# Mutating a minibinder against a Dysgonomonas Schlafen AlbA-2 domain protein

The target is a Schlafen AlbA-2 domain-containing protein from Dysgonomonas.

Target sequence: MESQNDEYEELICEEIKKLAAIFLKESGEFYPFAIGIDTSKQIYSIAASNEEEFPDSQTLIDILENNIPLDIIEGKYLLGGICLDIFKYENIDGIQVKKDAIEIRFIREGYYKRKYYVYELRSNGDAIFIKPK

Starting minibinder sequence: MKLKFDKDVDDPELRQLYFLLVESLRKVDKKIVLVRMPYVGDKLFFEIIRKDGSEIYVEIKIEDPKEGEMTVYIEGDEEDKEKIRKVLEEIKKR

The predicted pose of the binder on its target:
């Protein structure tokens, strides 16, 4: 059970990093999005929308957070991960440094966990994700 | 409906294509709140959910990823089908 959940989380993280890298390379930014995975390891890409052509990111996050738990309860997939583009602050040699990062919010029945990957953009637009310590 | 893109449709670009579909749908249908995009074998599905609970269902079968060939099936009323066709044609031009 626990080792299988770790495998599903890793698959979600890998899929999220692939998508985020593509969006960052093309646009330098991305709207919040999500990935779901079922017991057969089938991937579900999940996007939220509202009445606006250029929606506010928090509105999209709210829609995802409200709907993904319902999907899981209905059995559409067993685990979800929402990806957000954020700033993360790190203490380096006593100085607080602002870093680009993605936040992954994992969602399942009775479980809510967050994971972070700091990233750097190369001059050609490629994103390099840094393993959390 | 049959679609042909001018470029190779590999796995990462295929996923980006579906998020581009959502972006384009926002322009023509303000009632959409959620799109689920399951990917099963050579098929991709769009489960498009509106505020009132109504749904549009799109199935895309990838016929030849190297040639960008796809077959699209749309389930919905004729107005909704036409909206989706227009969106797919606009994405094809990109």
């Amino acid at each position: 059970m626990e080792s299988q959940n770790d495998e599903y989380e890793e698959l979600i993280c890998e899929e999220i990093k692939k998508l985020a890298a593509i969006f960052l390379k093309e646009s330098g930014e991305f709207y919040p999005f999500a990935i779901g995975i079922d017991t057969s390891k089938q991937i579900y890409s999940i996007a939220a929308s509202n009445e606006e052509e250029f929606p506010d990111s928090q509105t999209l996050i709210d829609i995802l957070e409200n709907n993904i738990p319902l999907d899981i309860i209905e059995g559409k997939y067993l685990l979800g991960g929402i990806c957000l583009d954020i700033f993360k602050y790190e203490n380096i040699d006593g100085i607080q440094v602002k870093k680009d990062a993605i936040e992954i919010r994992f969602i399942r029945e009775g479980y809510y966990k967050r994971k972070y990957y700091v990233y750097e953009l190369r001059s050609n637009g490629d994103a390099i994700f840094i393993k959390p310590k | 409906m049959k679609l042909k893109f001018d470029k190779d449709v590999d796995d990462p670009e295929l996923r980006q294509l579906y998020f581009l579909l959502v972006e384009s749908l926002r322009k023509v249908d303000k009632k959409i709140v959620l799109v689920r995009m399951p990917y099963v074998g050579d098929k991709l599905f769009f489960e498009i959910i509106r505020k009132d609970g109504s749904e549009i269902y799109v199935e895309i079968k990838i016929e030849d990823p190297k040639e960008g060939e796809m077959t699209v099936y749309i389930e919905g009323d004729e107005e909704d089908k036409e909206k989706i066709r227009k969106v797919l044609e606009e994405i094809k031009k990109r």

Every structure and every effect on binding described here was calculated by a model; none was measured in a laboratory.

## 1. Leu34Val

Leu34 sat in the binder's second strand, where its side chain rested against the target's Ile46, Ala48 and Asn67. The mutation trimmed it to valine, which is also greasy but shorter.

Once Leu34Val was introduced, the interaction between binder and target was predicted to persist unaltered, so the starting design remained the current lead. Val34 kept only its contact with the target's Asn67. The shorter side chain probably reached less of the surface, yet that loss carried no visible predicted cost.

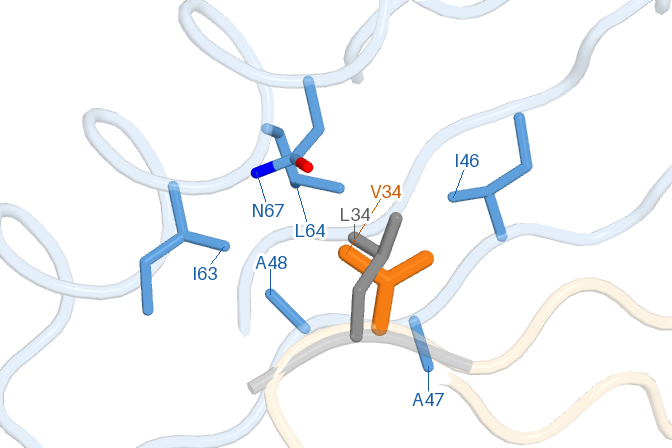
Leu34Val, with the old side chain in gray, the new one in orange and target residues, including Ile46, Ala48 and Asn67, in blue. Each close-up shows one of several predicted models, with close polar atoms joined by dashes; the description keeps to bonds found in a majority of the models.

## 2. Met37Arg

Met37, also in strand 2, paired with the target's Ser45 through a backbone-to-backbone hydrogen bond, and its side chain lay on Ser45 and Ile46. The mutation replaced this flexible, uncharged side chain with a long, positively charged one.

The mutant bearing Met37Arg was predicted to stick to the target worse than the current lead, and it was set aside. The model could not settle on a placement for Arg37, so its contacts cannot be read. One plausible inference is that a charged group was poorly suited to a spot beside the target's greasy Ile46.

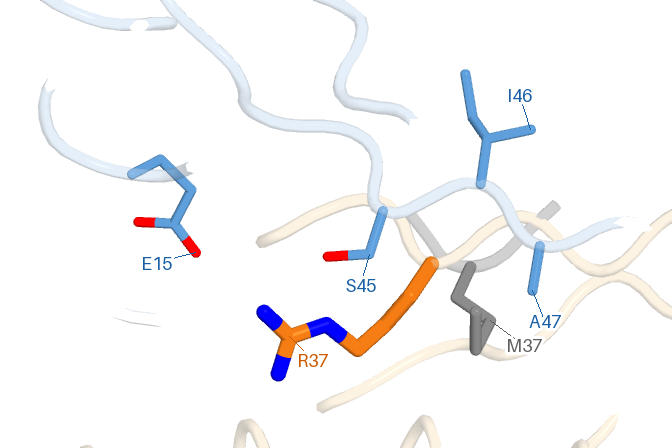
Met37Arg, drawn with the target's Glu15, Ser45, Ile46 and Ala47.

## 3. Met37Asn

The same methionine, back in place in the current lead, was next changed to asparagine, which is smaller and polar but carries no charge.

Against the target, Met37Asn made for an unchanged binder, according to the model, and the lead stayed as it was. Asn37 kept the backbone hydrogen bond with the target's Ser45 and still touched that residue, though it no longer reached Ile46. Small contacts made by the binder's Phe19 and Arg36 also disappeared. The preserved backbone pairing may be why this polar replacement was tolerated.

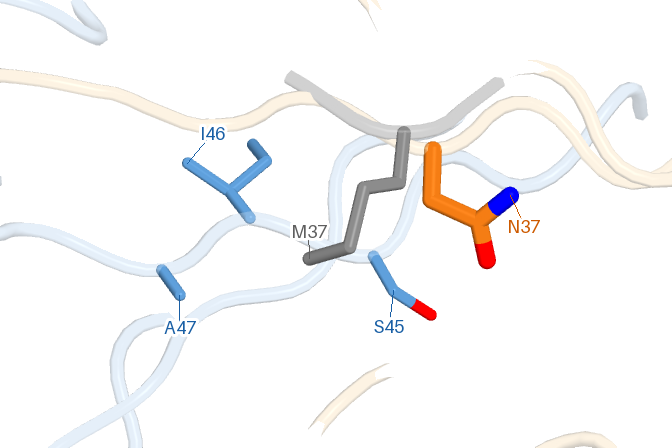
Met37Asn, drawn with the target's Ser45, Ile46 and Ala47.

## 4. Lys27Asn

Lys27 lay toward the end of the binder's first helix, against the target's Glu53. The mutation exchanged its long, positively charged side chain for a short, neutral one.

With Lys27Asn, the binder was expected to grip the target about the same, and the lead did not change. Asn27 still touched the target's Glu53, while the binder's Pro12 lost its contact with Ile22. Lysine's charge had formed no listed salt bridge here, which probably explains why removing it mattered little.

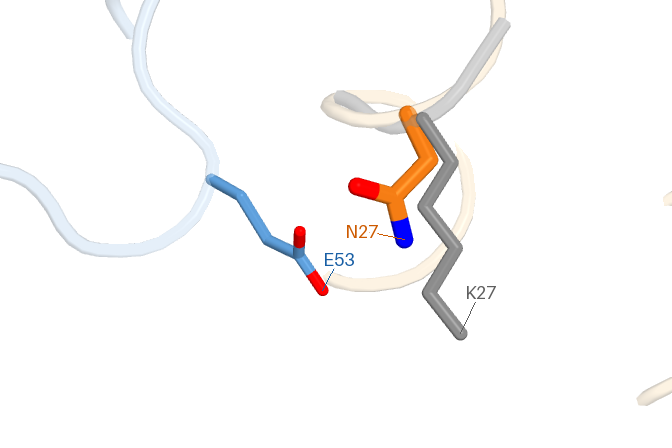
Lys27Asn, drawn with the target's Glu53.

## 5. Tyr39Ile

Tyr39, near the end of strand 2, was joined to the target's Ile43 by a backbone-to-backbone hydrogen bond. The mutation swapped its large aromatic side chain for a smaller, branched aliphatic one.

According to the prediction, the Tyr39Ile mutant bound the target no differently from the current lead, which was kept. Ile39 made only slight contact with the target's Gln42 and Ile43, and the hydrogen bond was no longer listed. Elsewhere, the binder's Glu47 gained a salt bridge with Lys76, which may have offset the loss.

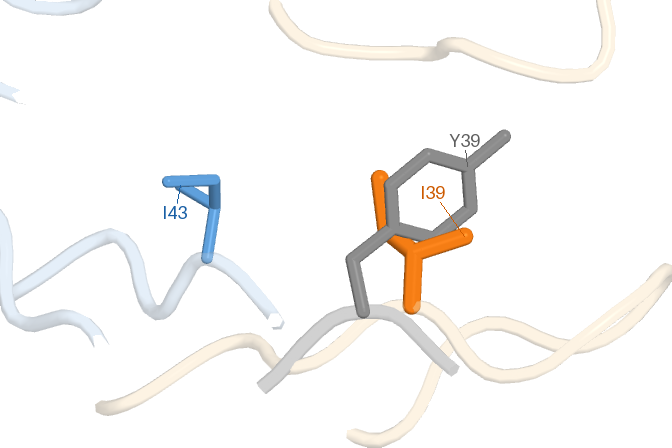
Tyr39Ile, drawn with the target's Ile43.

## 6. Arg15Phe

Arg15, on helix 1, formed a salt bridge with the target's Glu15 and also lay against Leu19. The mutation gave up the positive charge for an aromatic ring.

Once Arg15Phe was introduced, the predicted interaction again held steady, neither stronger nor weaker, and the arginine was retained in the lead. Phe15 settled against the target's Lys18, Leu19 and Ile22, while the binder's Gln16 and Phe19 lost some contacts nearby. New greasy contact with Leu19 and Ile22 probably made up for the missing salt bridge.

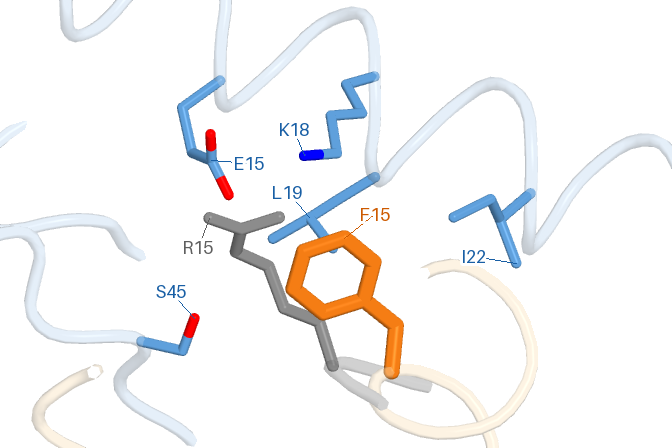
Arg15Phe, drawn with the target's Glu15, Lys18, Leu19, Ile22 and Ser45.

## 7. Leu34Trp

Position 34 came up again, this time with a change in the other direction. The lead's leucine, which touched the target's Ile46, Ala48 and Asn67, became the much larger tryptophan.

The mutant bearing Leu34Trp was predicted to stick to the target as well as the current lead did, but no better, so leucine stayed. Trp34 touched more of the target, adding Ile63, Leu64 and Ile68, and formed a hydrogen bond to Asp71. The contacts do not explain why this brought no gain; perhaps burying so large a side chain had a cost of its own.

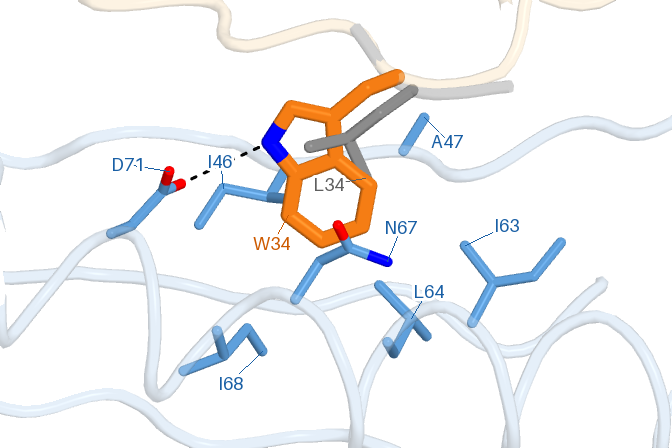
Leu34Trp, drawn with target residues including Ile46, Ile63, Leu64, Asn67 and Asp71.

## 8. Val35Ile

Val35, in the middle of strand 2, held the target's Ala47 through a backbone-to-backbone hydrogen bond. The mutation added a single carbon to its side chain, keeping it greasy and branched.

Against the target, Val35Ile made for a better binder by the model's reckoning, and the mutant became the current lead. Ile35 kept the same backbone hydrogen bond. The binder's Glu47 gained a salt bridge with Lys76, while Phe19 and Arg36 lost a few contacts. The listed contacts do not clearly account for the improvement, although a little extra greasy bulk may have helped.

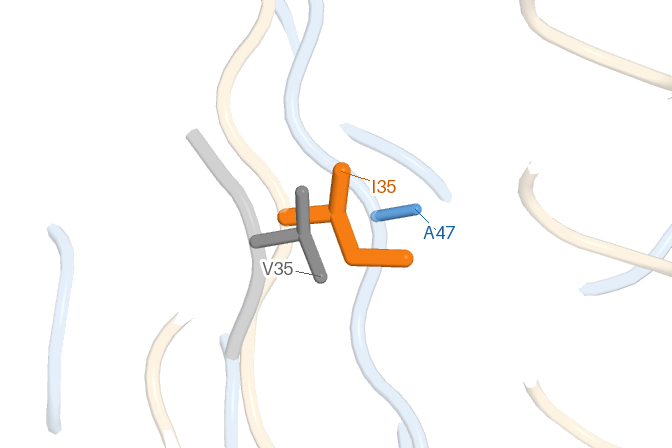
Val35Ile, drawn with the target's Ala47.

## 9. Lys92Glu

Lys92 sat in the binder's second helix and had no lasting contact with the target. The mutation reversed its charge from positive to negative.

With Lys92Glu, the new lead was expected to grip the target about as well as before, and lysine was kept. Glu92 had no lasting contact either, though the binder's Arg36 regained one with Asp71. Distance from the interface is the likely reason that even a full charge reversal had so little effect.

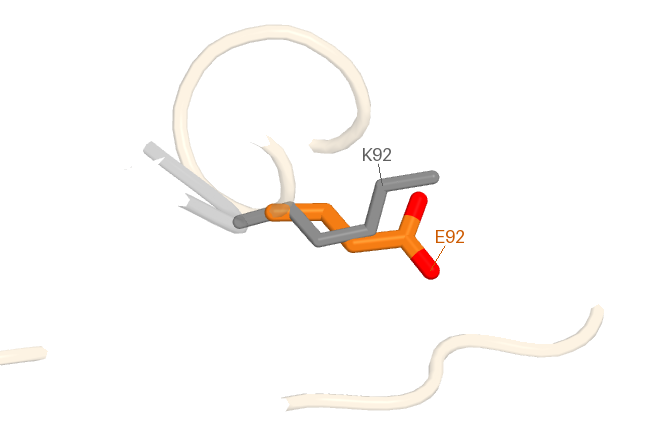
Lys92Glu, shown without target residues because none lies close enough to draw.

## 10. Asp11Ser

Asp11, near the start of helix 1, made only a marginal contact with the target's Lys18 in the current lead. The mutation replaced its negative charge with a small, neutral, polar side chain.

According to the prediction, the Asp11Ser mutant bound the target no differently from the current lead, which carried on with aspartate. Ser11 had no lasting contact with the target. Since so little contact existed to begin with, there was probably little to lose.

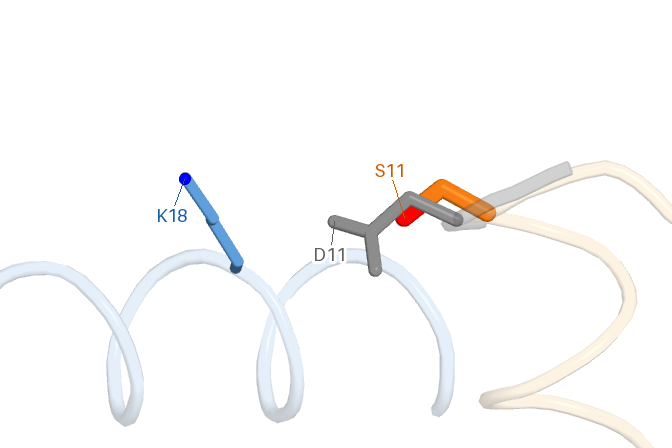
Asp11Ser, drawn with the target's Lys18.

## 11. Arg26Leu

Arg26, on helix 1, used its side chain to form a hydrogen bond to the backbone of the target's Ala48, and it also lay against Pro55. The mutation introduced leucine, which is greasy and cannot form such a bond through its side chain.

Once Arg26Leu was introduced, the interaction was predicted to weaken by a large margin, and the mutant was dropped. The model gave no reliable placement for Leu26, so its new contacts are unknown. Loss of arginine's hydrogen-bonding ability is a likely contributor.

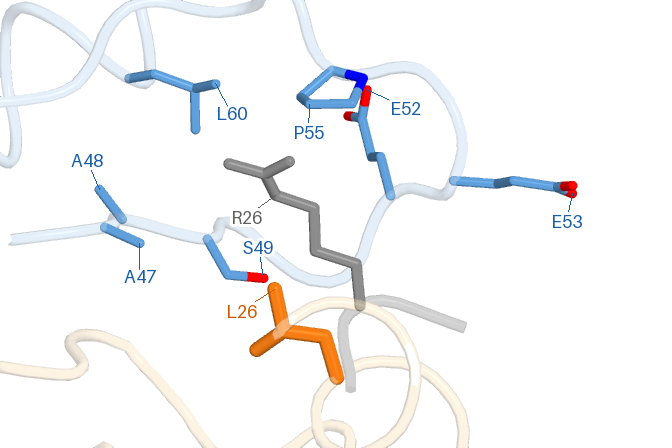
Arg26Leu, drawn with target residues including Ala48, Ser49, Glu53 and Pro55.

## 12. Arg15Asp

Arg15 of the current lead formed a salt bridge with the target's Glu15, touched Leu19 and Ile22, and lay near the like-charged Lys18. The mutation put a short, negatively charged side chain in its place.

The mutant bearing Arg15Asp was predicted to stick to the target far worse than the current lead, so arginine remained. No dependable position emerged for Asp15. A negative charge facing the target's Glu15 would be expected to repel it, and aspartate also lacks the greasy surface that had let phenylalanine stand in at this position.

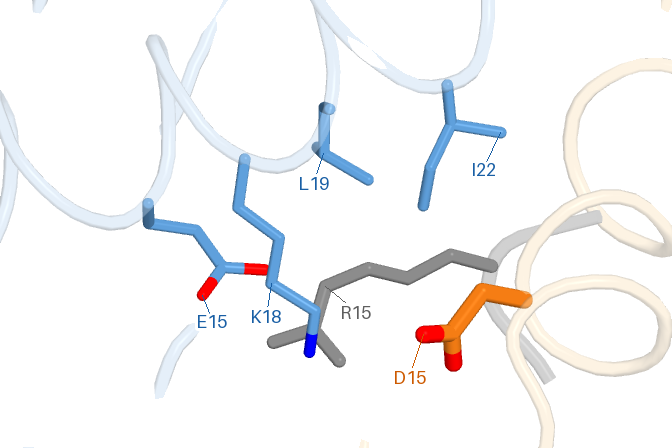
Arg15Asp, drawn with the target's Glu15, Lys18, Leu19 and Ile22.

## 13. Tyr18Phe

Tyr18, on helix 1, touched the target's Ser45, and its side chain formed hydrogen bonds to the backbone of Ile46 and Ala47. The mutation removed the hydroxyl group and left the aromatic ring.

Against the target, Tyr18Phe made for a better binder in the model's estimate, and it was carried forward in a new lead. Phe18 lay against Ser45, Ile46 and Ala47, though its hydrogen bonds were gone, as was the distant salt bridge between the binder's Glu47 and Lys76. The purely greasy ring probably suited Ile46 and Ala47 well enough to outweigh those losses.

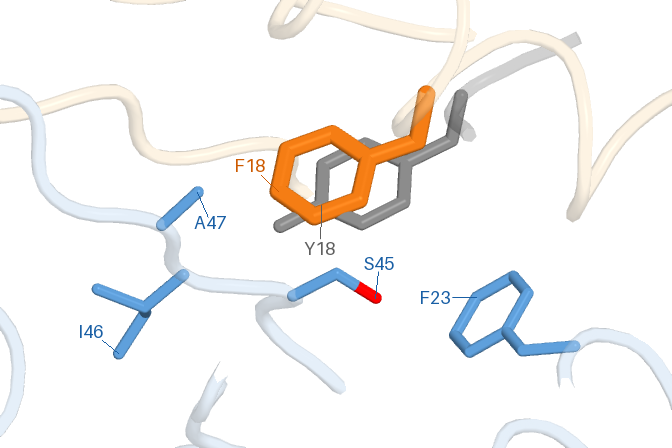
Tyr18Phe, drawn with the target's Phe23, Ser45, Ile46 and Ala47.

## 14. Val33His

Val33, at the beginning of strand 2, paired with the target's Ser49 through a backbone-to-backbone hydrogen bond. The mutation replaced a compact greasy side chain with a polar aromatic ring.

With Val33His, the binder was expected to grip the target about the same, and valine was kept. His33 preserved the backbone pairing, came to rest against the target's Ile63 and formed a hydrogen bond to Asn67. Those additions did not register as a gain, and the contacts alone do not say why.

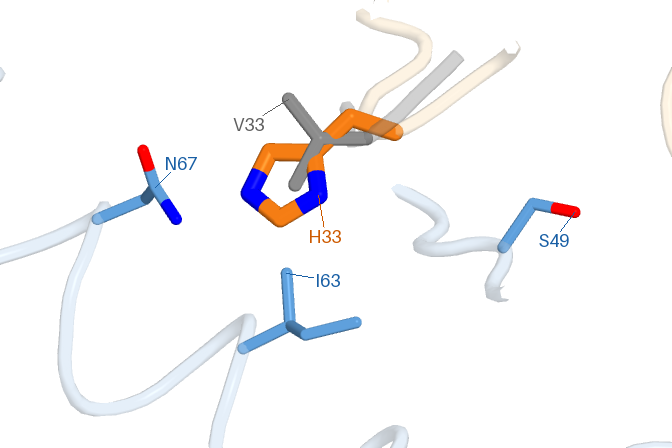
Val33His, drawn with the target's Ser49, Ile63 and Asn67.

## 15. Ile35Leu

Ile35, inherited from the earlier Val35Ile mutation, held the target's Ala47 by its backbone. The new mutation kept the side chain's size but moved its branch point.

According to the prediction, the Ile35Leu mutant bound the target no differently from the current lead, so isoleucine stayed. Leu35 kept the backbone hydrogen bond and added side-chain contact with Ala47. The binder's Arg15 and Leu34 each lost a contact, which may have cancelled that small addition.

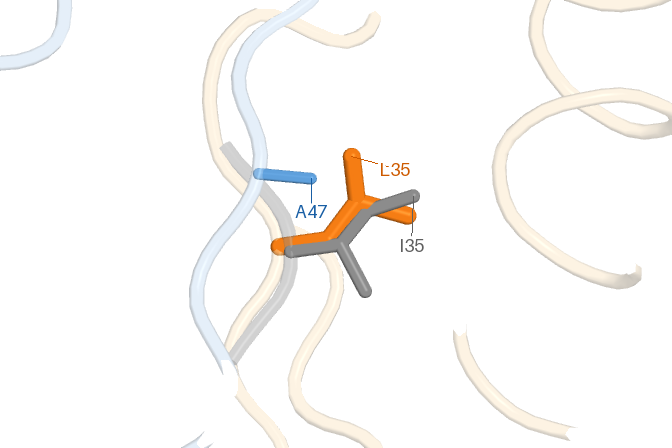
Ile35Leu, drawn with the target's Ala47.

## 16. Lys30Glu

Lys30, in the loop between helix 1 and strand 2, lay against the target's Glu51. The mutation turned its positive charge into a negative one.

Once Lys30Glu was introduced, the interaction was predicted to weaken, and lysine was retained. Glu30 still touched Glu51, but the two now carried the same charge. Repulsion is the likely reason, especially as the target's Glu52 and Glu53 are close by in its sequence.

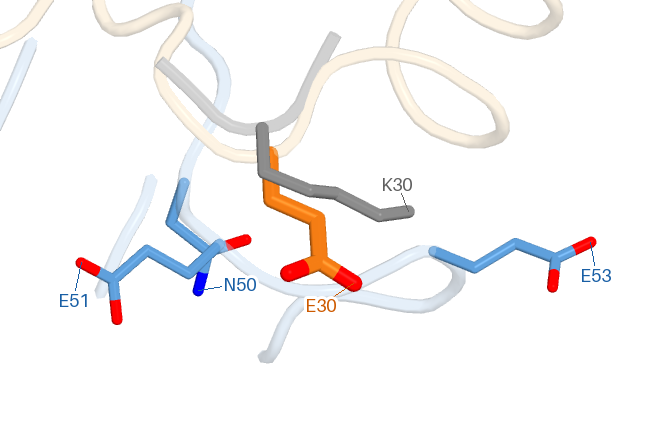
Lys30Glu, drawn with the target's Asn50, Glu51 and Glu53.

## 17. Ile32Val

Ile32, in the same loop just before strand 2, rested against the target's Ser49. The mutation shortened it by one carbon while keeping it greasy and branched.

The mutant bearing Ile32Val was predicted to stick to the target better than the current lead, and it took over that role. Val32 still touched Ser49, and the binder's Phe19 gained a contact with Glu26. These contacts barely explain the gain; a slightly smaller side chain may simply have fitted better.

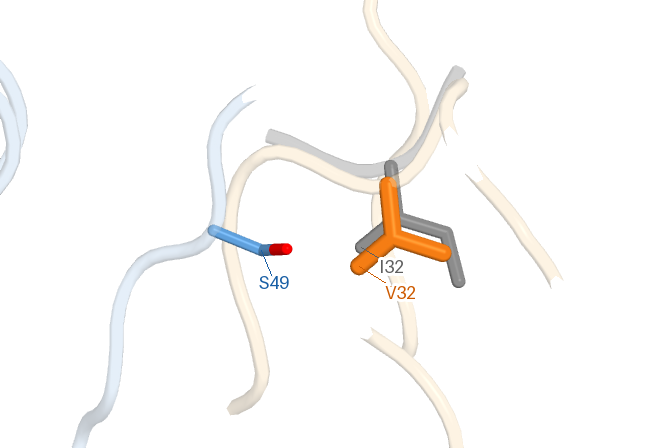
Ile32Val, drawn with the target's Ser49.

## 18. Pro38Val

Pro38, in strand 2, lay against the target's Tyr44. The mutation replaced its rigid ring with valine, a branched greasy residue common in strands.

Against the target, Pro38Val made for a better binder, the model indicated, and it was added to the lead. Val38 kept the contact with Tyr44, and the binder's Lys30 gained a backbone-to-backbone hydrogen bond with Glu51. Valine probably suited the strand better than proline, whose ring restricts the backbone.

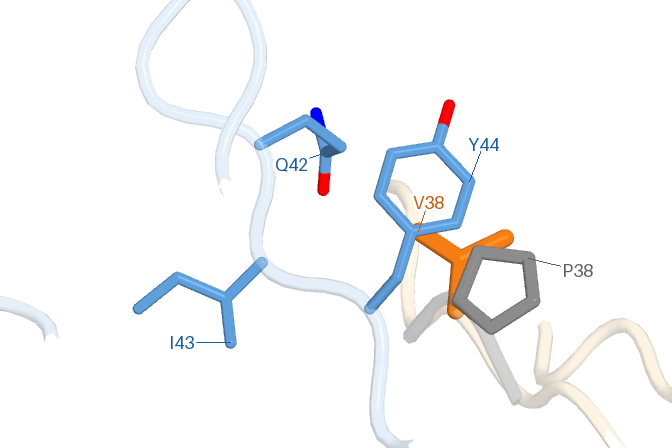
Pro38Val, drawn with the target's Gln42, Ile43 and Tyr44.

## 19. Gln16Arg/Phe19Tyr/Glu47Ala/Lys51Arg

Four mutations were made together. On helix 1, Gln16 had a hydrogen bond to the target's Glu26, and Phe19 lay against Phe23 and Glu26. Glu47, in strand 3, only grazed Lys76, while Lys51, in a loop, formed a salt bridge with Glu51. They became arginine, tyrosine, alanine and arginine, respectively.

With Gln16Arg/Phe19Tyr/Glu47Ala/Lys51Arg, the binder was predicted to grip the target better, and the mutant became the current lead. Arg16 formed a salt bridge with Glu26, Tyr19 kept its predecessor's contacts, Ala47 had no lasting contact, and Arg51 preserved the salt bridge with Glu51. The binder's Arg36 lost its links to Asp71 and Tyr77. The new charge pairing at position 16 is a plausible source of the gain, but the four effects were never separated.

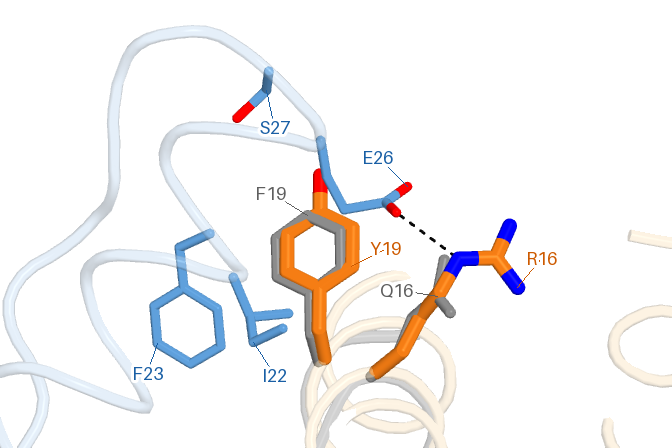
Gln16Arg and Phe19Tyr from the four-part mutation, drawn with the target's Ile22, Phe23, Glu26 and Ser27.

## The best design

This last mutant was the best overall, with predicted binding far better than that of the starting design. It combined Gln16Arg, Tyr18Phe, Phe19Tyr, Ile32Val, Val35Ile, Pro38Val, Glu47Ala and Lys51Arg.

Best binder sequence: MKLKFDKDVDDPELRRLFYLLVESLRKVDKKVVLIRMVYVGDKLFFAIIRRDGSEIYVEIKIEDPKEGEMTVYIEGDEEDKEKIRKVLEEIKKR

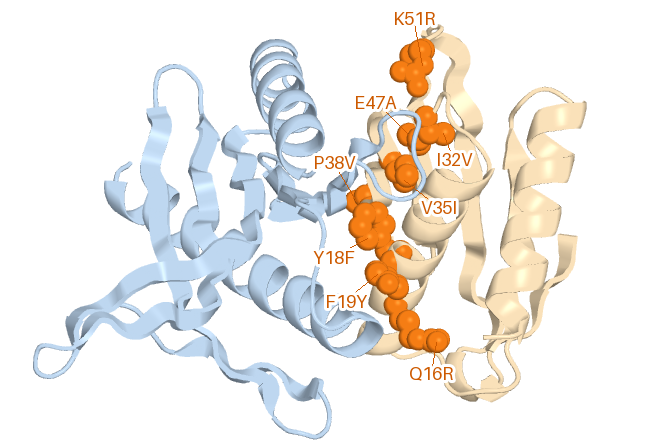
The whole complex, with the target in pale blue, the binder in pale orange and the side chains that differ from the start as orange spheres.

## What this target wants from a binder

The predictions favor a binder that presents one helix and one strand together. On the helix, positions 15, 16, 18, 19, 22 and 26 carry much of the interface. Position 18 favors a plain aromatic ring against the target's Ile46 and Ala47. Position 26 favors arginine, whose side chain reaches the backbone of Ala48; leucine there was predicted to be very costly. Position 15 accepted either arginine or phenylalanine, but not aspartate beside the target's Glu15.

Strand 2 pairs by its backbone with the target's Ser45, Ala47 and Ser49, through binder positions 37, 35 and 33. Branched greasy residues are favored at 35 and 38, and valine at 32 just before the strand. Position 37 tolerated asparagine but not arginine. Position 34 gave much the same prediction with valine, leucine or tryptophan, a reminder that more contact does not guarantee tighter predicted binding.

The target's acidic residues call for positive charge nearby. Lysine is favored over glutamate at position 30, near Glu51. Arginines at 16 and 51 fit the same pattern, opposite Glu26 and Glu51, though their separate contributions remain unknown because they arrived with two other mutations. The clearest things to avoid are negative charge at positions 15 and 30, and loss of arginine at position 26. Changes at positions 11 and 92, where contact was slight or absent, made no predicted difference.